The target was a response regulator from Chitiniphilus, possibly a single domain of it.

Target sequence: MKRKVLIVEDNPDMLDCIAEELRYLGHDALLANGVPDALAHLANEPDIDLLLADLQLRAELNGEALARHALTMQPRLQVVIMSGFDASYLSEDGRQRFTLLRKPYSLEELNRVLSPAVPTP

Starting nanobody (VHH), numbered sequentially along the chain: EVQLVESGGGLVQPGGSLRLSCAASGYTFSRLSFGWYRQAPGKGREFVAAIFSGGDIYYADSVKGRFTISRDNSKNTVYLQMNSLRAEDTAVYYCAAFDEDNLGLGYWGQGTQVTVSS

Predicted starting complex, target first:
């Protein structure tokens, strides 16, 4: 049930907020405020379970490109893309492979996308 | 399949410069995204720089302003120009490439040693 989650969000207040929500839900949080931070964590931290990345980082829609790079480094990652935009802003492949968490979201919605596919005991 | 061969490492004095090269073969080079990573003895792997296929460039804070990543599609080569080198830059430097159209596929070179010592 406990997961190691890499959060990628360029707004520092939002990043802290999401981290606290993850910890409240019983998860470990690795914090990244942009693409370089995220790549550093991916290179250094083994066994990250889930990438929770904002689609828009520093006013660019580069969260999907980050996710693709992350999967080459840690192929077993589960990817959740956070976005205020609808799924049409993802590539066709991204819409099929990545889970979209629409902003604003509730804590229950966050908990649902963080849950593993295998039921907890 | 992509094969990556790094070169250009060596021994250099503090404040010196080196240019690392990463020759890529086997695929359409312009479609790939590339990164440079480094690992010092007894430490974890550290991100250095990346150039994505769309042209976006990212640097670790520790190297920003000193290192420059670039690519030359005509030579199928990625470069890392390293200026103002410091002792803490001593590491094995690895080139990595990934195909944005094939999720989960990544390619790594064998690494090249960079040693910054007086």
């Amino acid at each position: 049930m406990k997961r190691k989650v890499l959060i990628v969000e360029d707004n520092p207040d939002m990043l802290d907020c999401i981290a606290e929500e993850l910890r409240y839900l019983g998860h470990d949080a690795l914090l990244a405020n942009g693409v370089p931070d995220a790549l550093a964590h991916l290179a250094n931290e083994p066994d990250i379970d889930l990438l929770l990345a904002d689609l828009q980082l520093r006013a660019e829609l580069n969260g999907e490109a980050l996710a693709r790079h992350a999967l080459t480094m840690q192929p077993r990652l589960q990817v959740v893309i956070m976005s205020g935009f609808d799924a049409s802003y993802l590539s066709e492949d991204g819409r099929q492979r990545f889970t979209l968490l629409r902003k604003p979201y509730s804590l229950e919605e966050l908990n649902r996308v963080l849950s593993p596919a295998v039921p907890t005991p | 399949e992509v094969q990556l061969v790094e070169s250009g490492g060596g021994l250099v004095q503090p404040g010196g410069s080196l240019r690392l090269s990463c020759a890529a073969s086997g695929y359409t080079f312009s479609r790939l995204s590339f990164g440079w990573y480094r690992q010092a003895p007894g430490k974890g792997r550290e991100f250095v720089a990346a150039i994505f296929s769309g042209g976006d460039i990212y640097y670790a804070d520790s190297v920003k302003g000193r290192f420059t990543i670039s690519r030359d599609n005509s030579k199928n080569t990625v470069y890392l120009q390293m200026n103002s080198l410091r002792a803490e830059d001593t590491a094995v430097y690895y080139c990595a490439a990934f195909d944005e159209d094939n999720l989960g596929l990544g390619y790594w070179g064998q690494g090249t040693q960079v040693t910054v010592s007086s």

All structures and outcomes described here were computed, and none was measured experimentally.

Round 1 introduced L105S in CDR3, which was predicted to be helpful. Serine, like leucine, only grazed target Thr72, but its neighbors shifted: binder Gly104 formed a backbone-to-backbone hydrogen bond with Thr72, and binder Leu103 exchanged target Arg97 for Thr72. Removing a branched side chain that did little at the interface may have let the loop settle against the target helix. This variant became the incumbent.

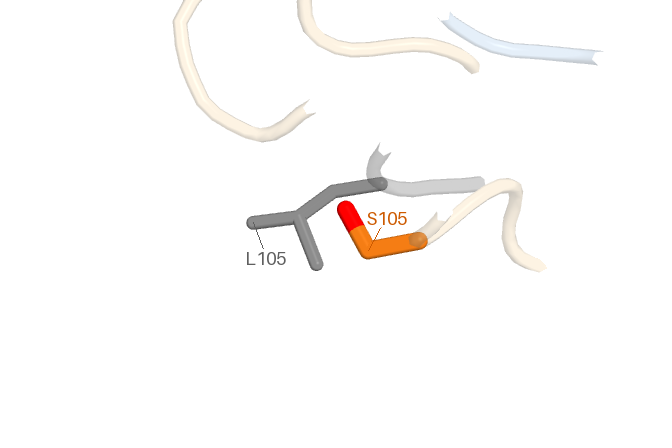
L105S, with the old binder overlaid on the new pose; close-ups show the old side chain in gray, the new in orange and target residues in blue, though none is near enough here. These views use one predicted model apiece and draw its polar contacts as dashes; the description keeps to bonds found in a majority of the models.

In round 2, the CDR2 substitution F52L was predicted to be strongly harmful. Phenylalanine had rested against target Leu39 and His69, whereas leucine reached only His69. Binder Leu103 also returned to target Arg97, and the contacts of Leu103 and Gly104 with target Thr72 disappeared. A flat ring probably spanned this patch better than a branched chain. The incumbent was retained.

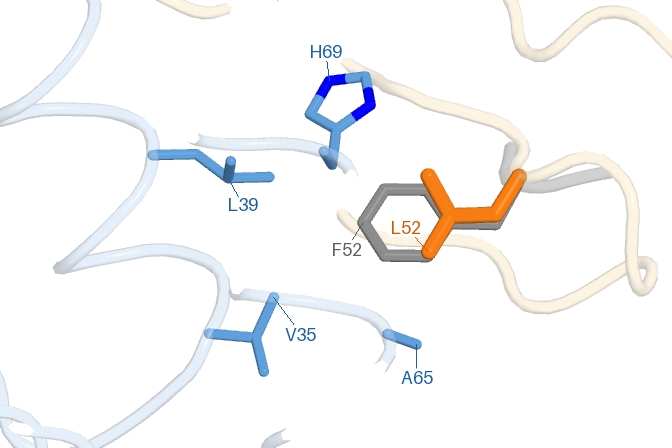
F52L with target Val35, Leu39, Ala65 and His69.

Y58H, also in CDR2, was predicted to be harmful in round 3 and was discarded. Tyrosine had covered target Val35 and Pro36 while hydrogen-bonding to Asn62 in a target loop. Histidine kept only Val35, suggesting that the smaller ring lacked the reach to serve both the nonpolar patch and the polar partner.

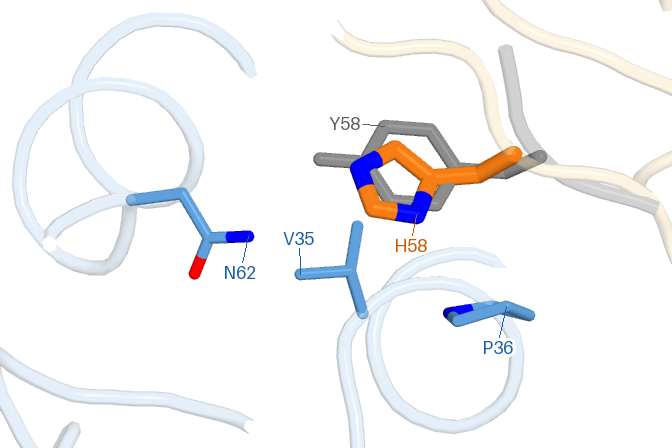
Y58H with target Val35, Pro36 and Asn62.

Round 4 tested D56E in CDR2, a change predicted to be harmless but of no benefit. Aspartate had made no consistent contact, and the longer glutamate merely brushed target Ala65, which offers a carboxylate no partner. Binder Leu103 lost its contact with target Thr72 at no evident cost. The incumbent stayed.

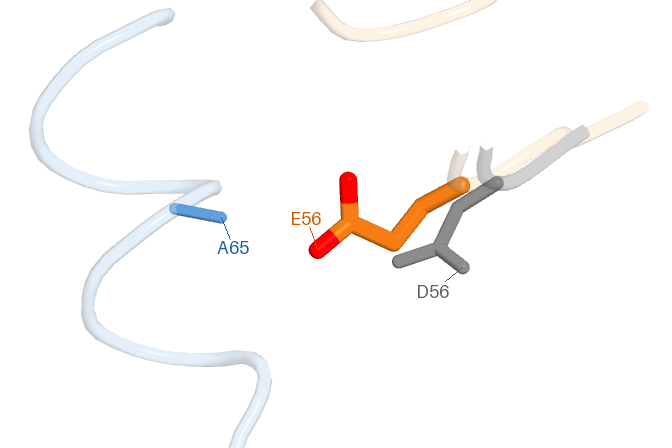
D56E with target Ala65.

The CDR3 substitution L103I, in round 5, was likewise predicted to be harmless, and it did not displace the incumbent. Leucine had lain against target Leu71 and Thr72; isoleucine kept Leu71 and met Pro75 instead of Thr72. The backbone hydrogen bond from binder Gly104 was lost, but either hydrophobic isomer appeared to suit this site.

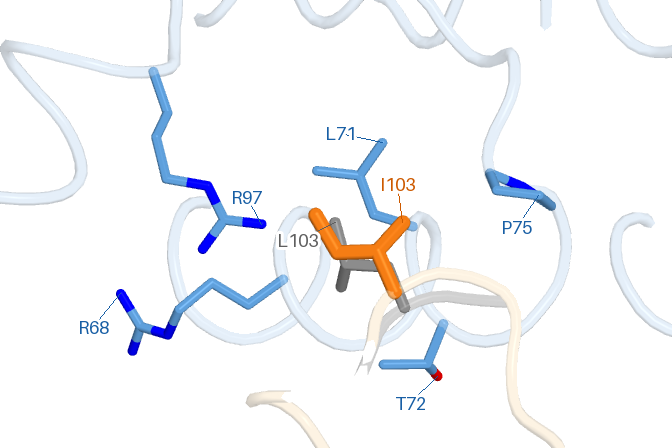
L103I with target Arg68, Leu71, Thr72, Pro75 and Arg97.

For round 6, G104D in CDR3 was predicted to be harmful. Aspartate gave up glycine's backbone hydrogen bond to target Thr72 and found no lasting contact of its own, while binder Leu103 moved from Thr72 to target Arg97. The loop may have depended on a backbone shape that glycine adopts most easily. Gly104 was kept.

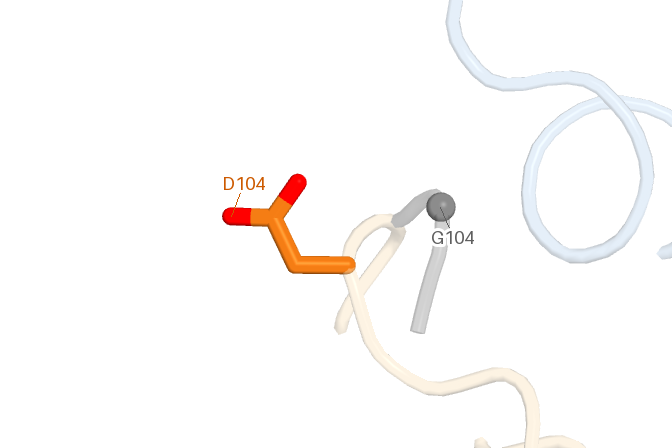
G104D, with the old binder overlaid on the new pose and no target residue close enough to draw.

Round 7 placed serine at the same position, and G104S was also predicted to be harmful. Serine made only glancing contact with target Thr72; the backbone bond and binder Leu103's contact with Thr72 were again lost. Both had also vanished harmlessly with L103I, so a preference for glycine's flexibility seemed a likelier explanation than those losses or charge alone. The incumbent was unchanged.

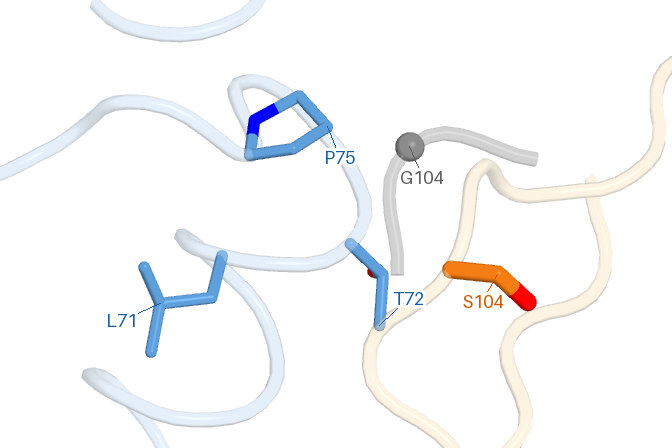
G104S with target Leu71, Thr72 and Pro75.

In round 8, the CDR3 substitution G106A was predicted to be helpful. Both glycine and alanine only skimmed target Thr72, so the contacts did not explain the gain. The added methyl group may have steadied the loop by restricting its backbone. L105S/G106A became the incumbent.

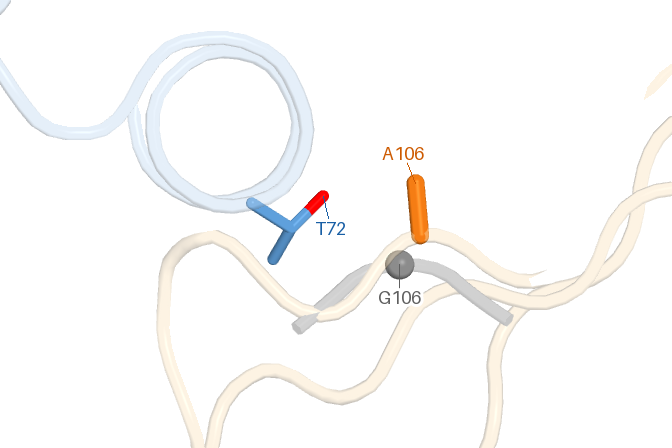
G106A with target Thr72.

D99S, in CDR3, was predicted to be very harmful in round 9 and was dropped. Aspartate had only a marginal contact with target Thr72, and serine had no stable one, yet the effects spread widely. Binder Phe52, Glu100 and Leu103 lost target Leu39, Thr72 and Leu71, respectively, and binder Asp56 approached the similarly charged target Glu60. Asp99 may therefore have organized the loop that positioned other residues.

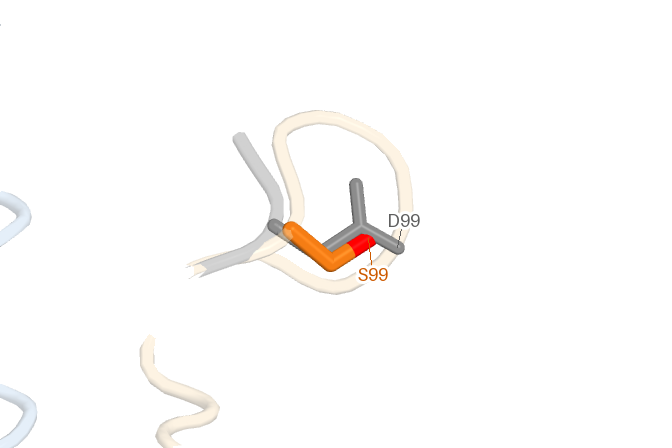
D99S, with the old binder overlaid on the new pose and no target residue within drawing range.

Round 10 returned to CDR2 with F52I, which was predicted to be harmful. In the incumbent, phenylalanine bridged target Leu39, Ala65 and His69, but isoleucine retained only His69. As with leucine, hydrophobicity without the broad ring appeared insufficient, and Phe52 remained.

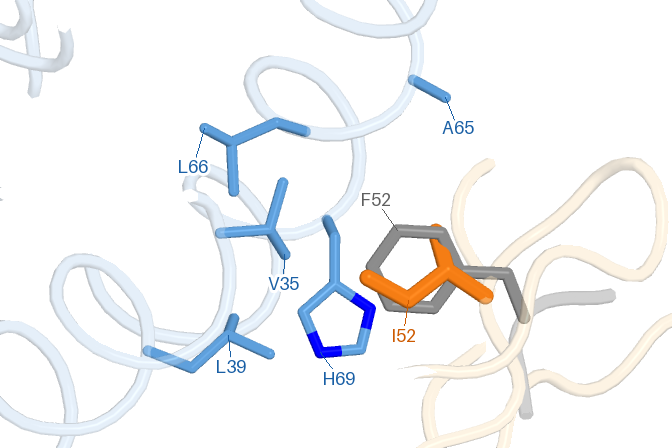
F52I with target Val35, Leu39, Ala65, Leu66 and His69.

The prediction for F98Y, the CDR3 substitution of round 11, was that it would be harmful. Both rings lay against target His69, Thr72 and Met73, so the contacts gave no explanation. One possibility was the cost of burying a hydroxyl group without a hydrogen-bonding partner. The incumbent kept Phe98.

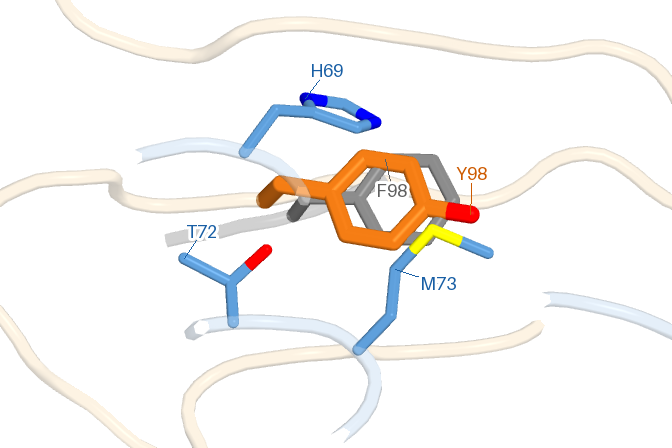
F98Y with target His69, Thr72 and Met73.

In round 12, D99G was predicted to be severely harmful. Aspartate had scarcely reached target Thr72, but with glycine the binder could no longer be placed reliably on the target. Together with the serine result, this pointed to a structural role for the aspartate side chain, which was retained.

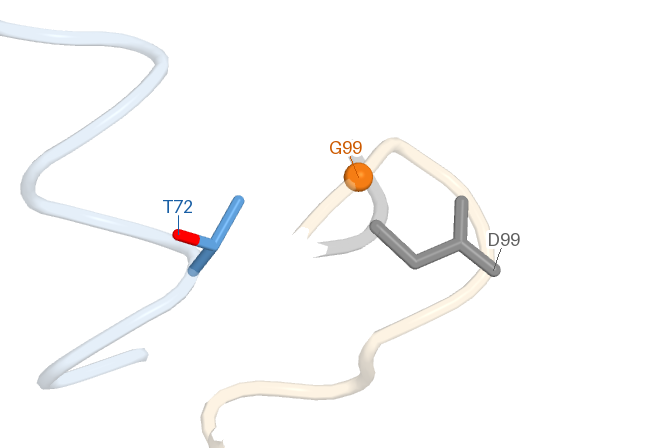
D99G with target Thr72, the variant overlaid on the earlier design's pose.

F52Y followed in round 13 and was predicted to be highly harmful. The phenylalanine contacts with target Leu39, Ala65 and His69 gave way to an uncertain binding mode. Because tyrosine differs only by a hydroxyl group, the site probably had little tolerance for extra length or polarity, even on an aromatic ring. The incumbent stood.

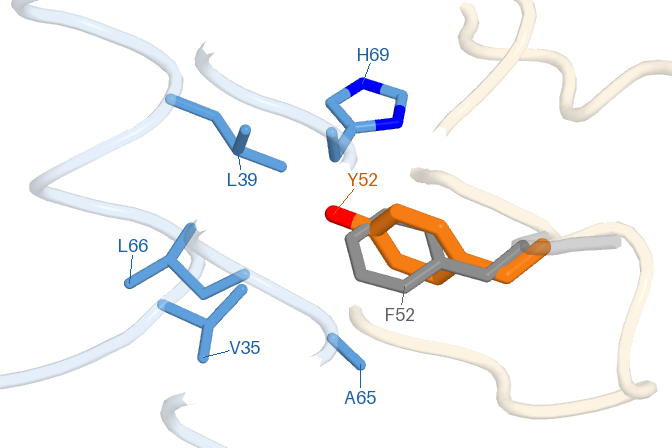
F52Y, overlaid on the earlier design's pose, with target Val35, Leu39, Ala65, Leu66 and His69.

Round 14 examined F52N, which was also predicted to be strongly harmful and was set aside. No dependable arrangement of the complex emerged. A short polar amide was presumably a poor replacement for the ring across target Leu39, Ala65 and His69, consistent with a site that preferred both aromatic shape and a nonpolar surface.

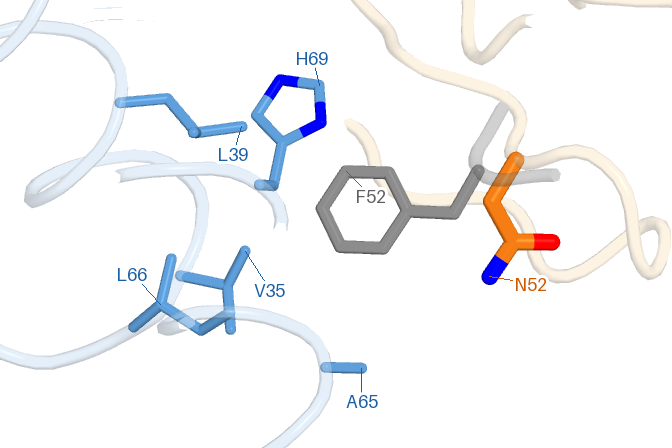
F52N, overlaid on the earlier design's pose, with target Val35, Leu39, Ala65, Leu66 and His69.

S105P, in round 15, was predicted to be helpful. Proline touched target Thr72 as lightly as serine had, but binder Ala106 gained a backbone-to-backbone hydrogen bond with Thr72 and binder Leu103 gained contact with target Arg68. Binder Glu100 lost its contact with Thr72. Like serine before it, proline seemed to act through loop shape, perhaps by fixing a favorable bend. This variant became the incumbent.

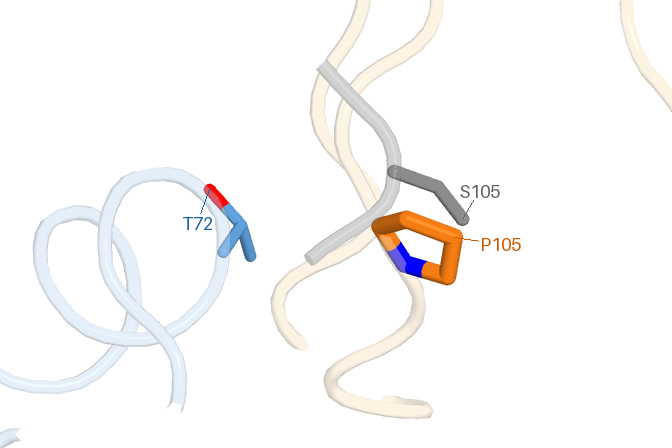
S105P with target Thr72.

Round 16 applied D99S to this incumbent, and it was again predicted to be very harmful. Although only a faint contact with target Thr72 was directly at stake, the modelled complex became unreliable. Pro105 evidently did not make up for the missing aspartate, and the substitution was rejected.

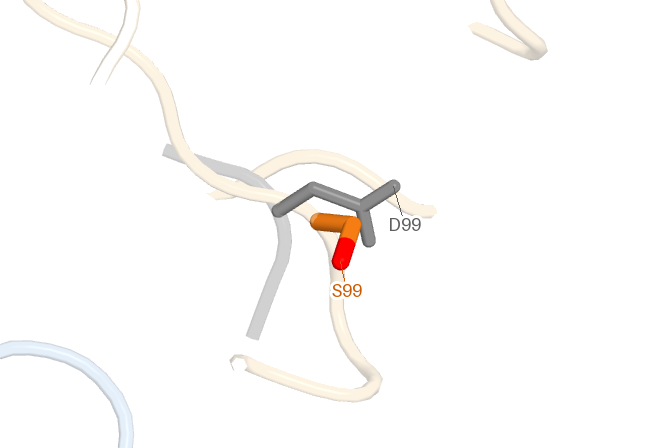
D99S, with no target residue near enough to be shown.

In round 17, the CDR3 substitution N102E was predicted to be severely harmful. Asparagine had no persistent target contact, yet glutamate left the binder without a credible placement, so the contacts could not account for the result. Asparagine may have supported a turn, or another negative charge beside binder Asp99, Glu100 and Asp101 may have disturbed the loop. The incumbent was retained.

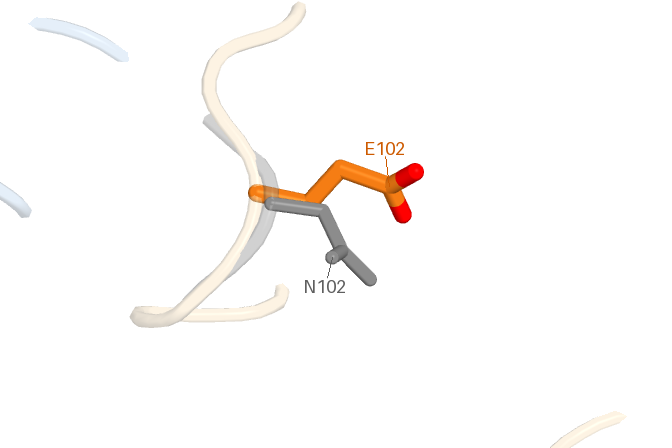
N102E, overlaid on the earlier design's pose, with no target residue close enough to draw.

The best design was that of round 15, which carried L105P/G106A relative to the start. It was predicted to be a large improvement on the starting nanobody, and its interface was modelled with confidence.

Final sequence: EVQLVESGGGLVQPGGSLRLSCAASGYTFSRLSFGWYRQAPGKGREFVAAIFSGGDIYYADSVKGRFTISRDNSKNTVYLQMNSLRAEDTAVYYCAAFDEDNLGPAYWGQGTQVTVSS

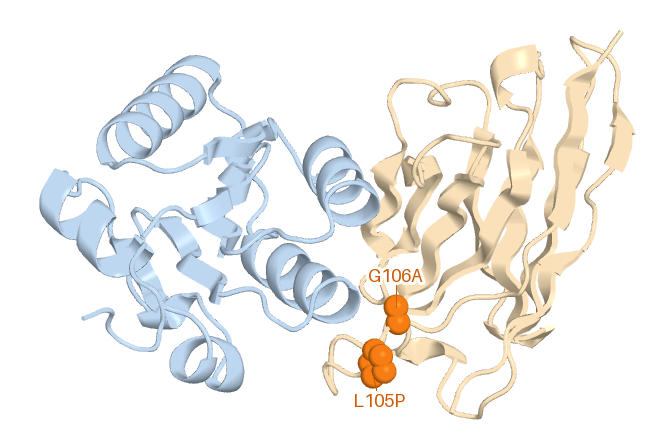
The final complex, with the target in pale blue, the binder in pale orange and the side chains that differ from the start as orange spheres.

Overall, the predictions favored aromatic side chains over this largely helical target surface. Binder Phe52 covered target Leu39, Ala65 and His69, and binder Phe98 covered target His69, Thr72 and Met73; tyrosine was disfavored at both positions, as were aliphatic residues and asparagine at 52. Binder position 58 preferred tyrosine, which combined contact with target Val35 and Pro36 with a hydrogen bond to Asn62. The untested framework residues Tyr37 and Phe47 extended this surface, the former over target Ala43 and Met73 and the latter over target Pro36, Leu39 and Ala40.

In CDR3, the predictions favored leucine or isoleucine at 103, beside target Leu71, and a loop shaped for hydrogen bonding. In the best design, the backbones of binder Glu100 and Asp101 bonded to target Arg68, Glu100 also bonded to target His69, and the Ala106 backbone bonded to target Thr72. Proline at binder position 105 and alanine at 106 were preferred, while 56 accepted either acidic residue. The predictions argued against replacing binder Asp99, Asn102 or Gly104, whose side chains offered the target little but probably helped maintain the shape of the loop.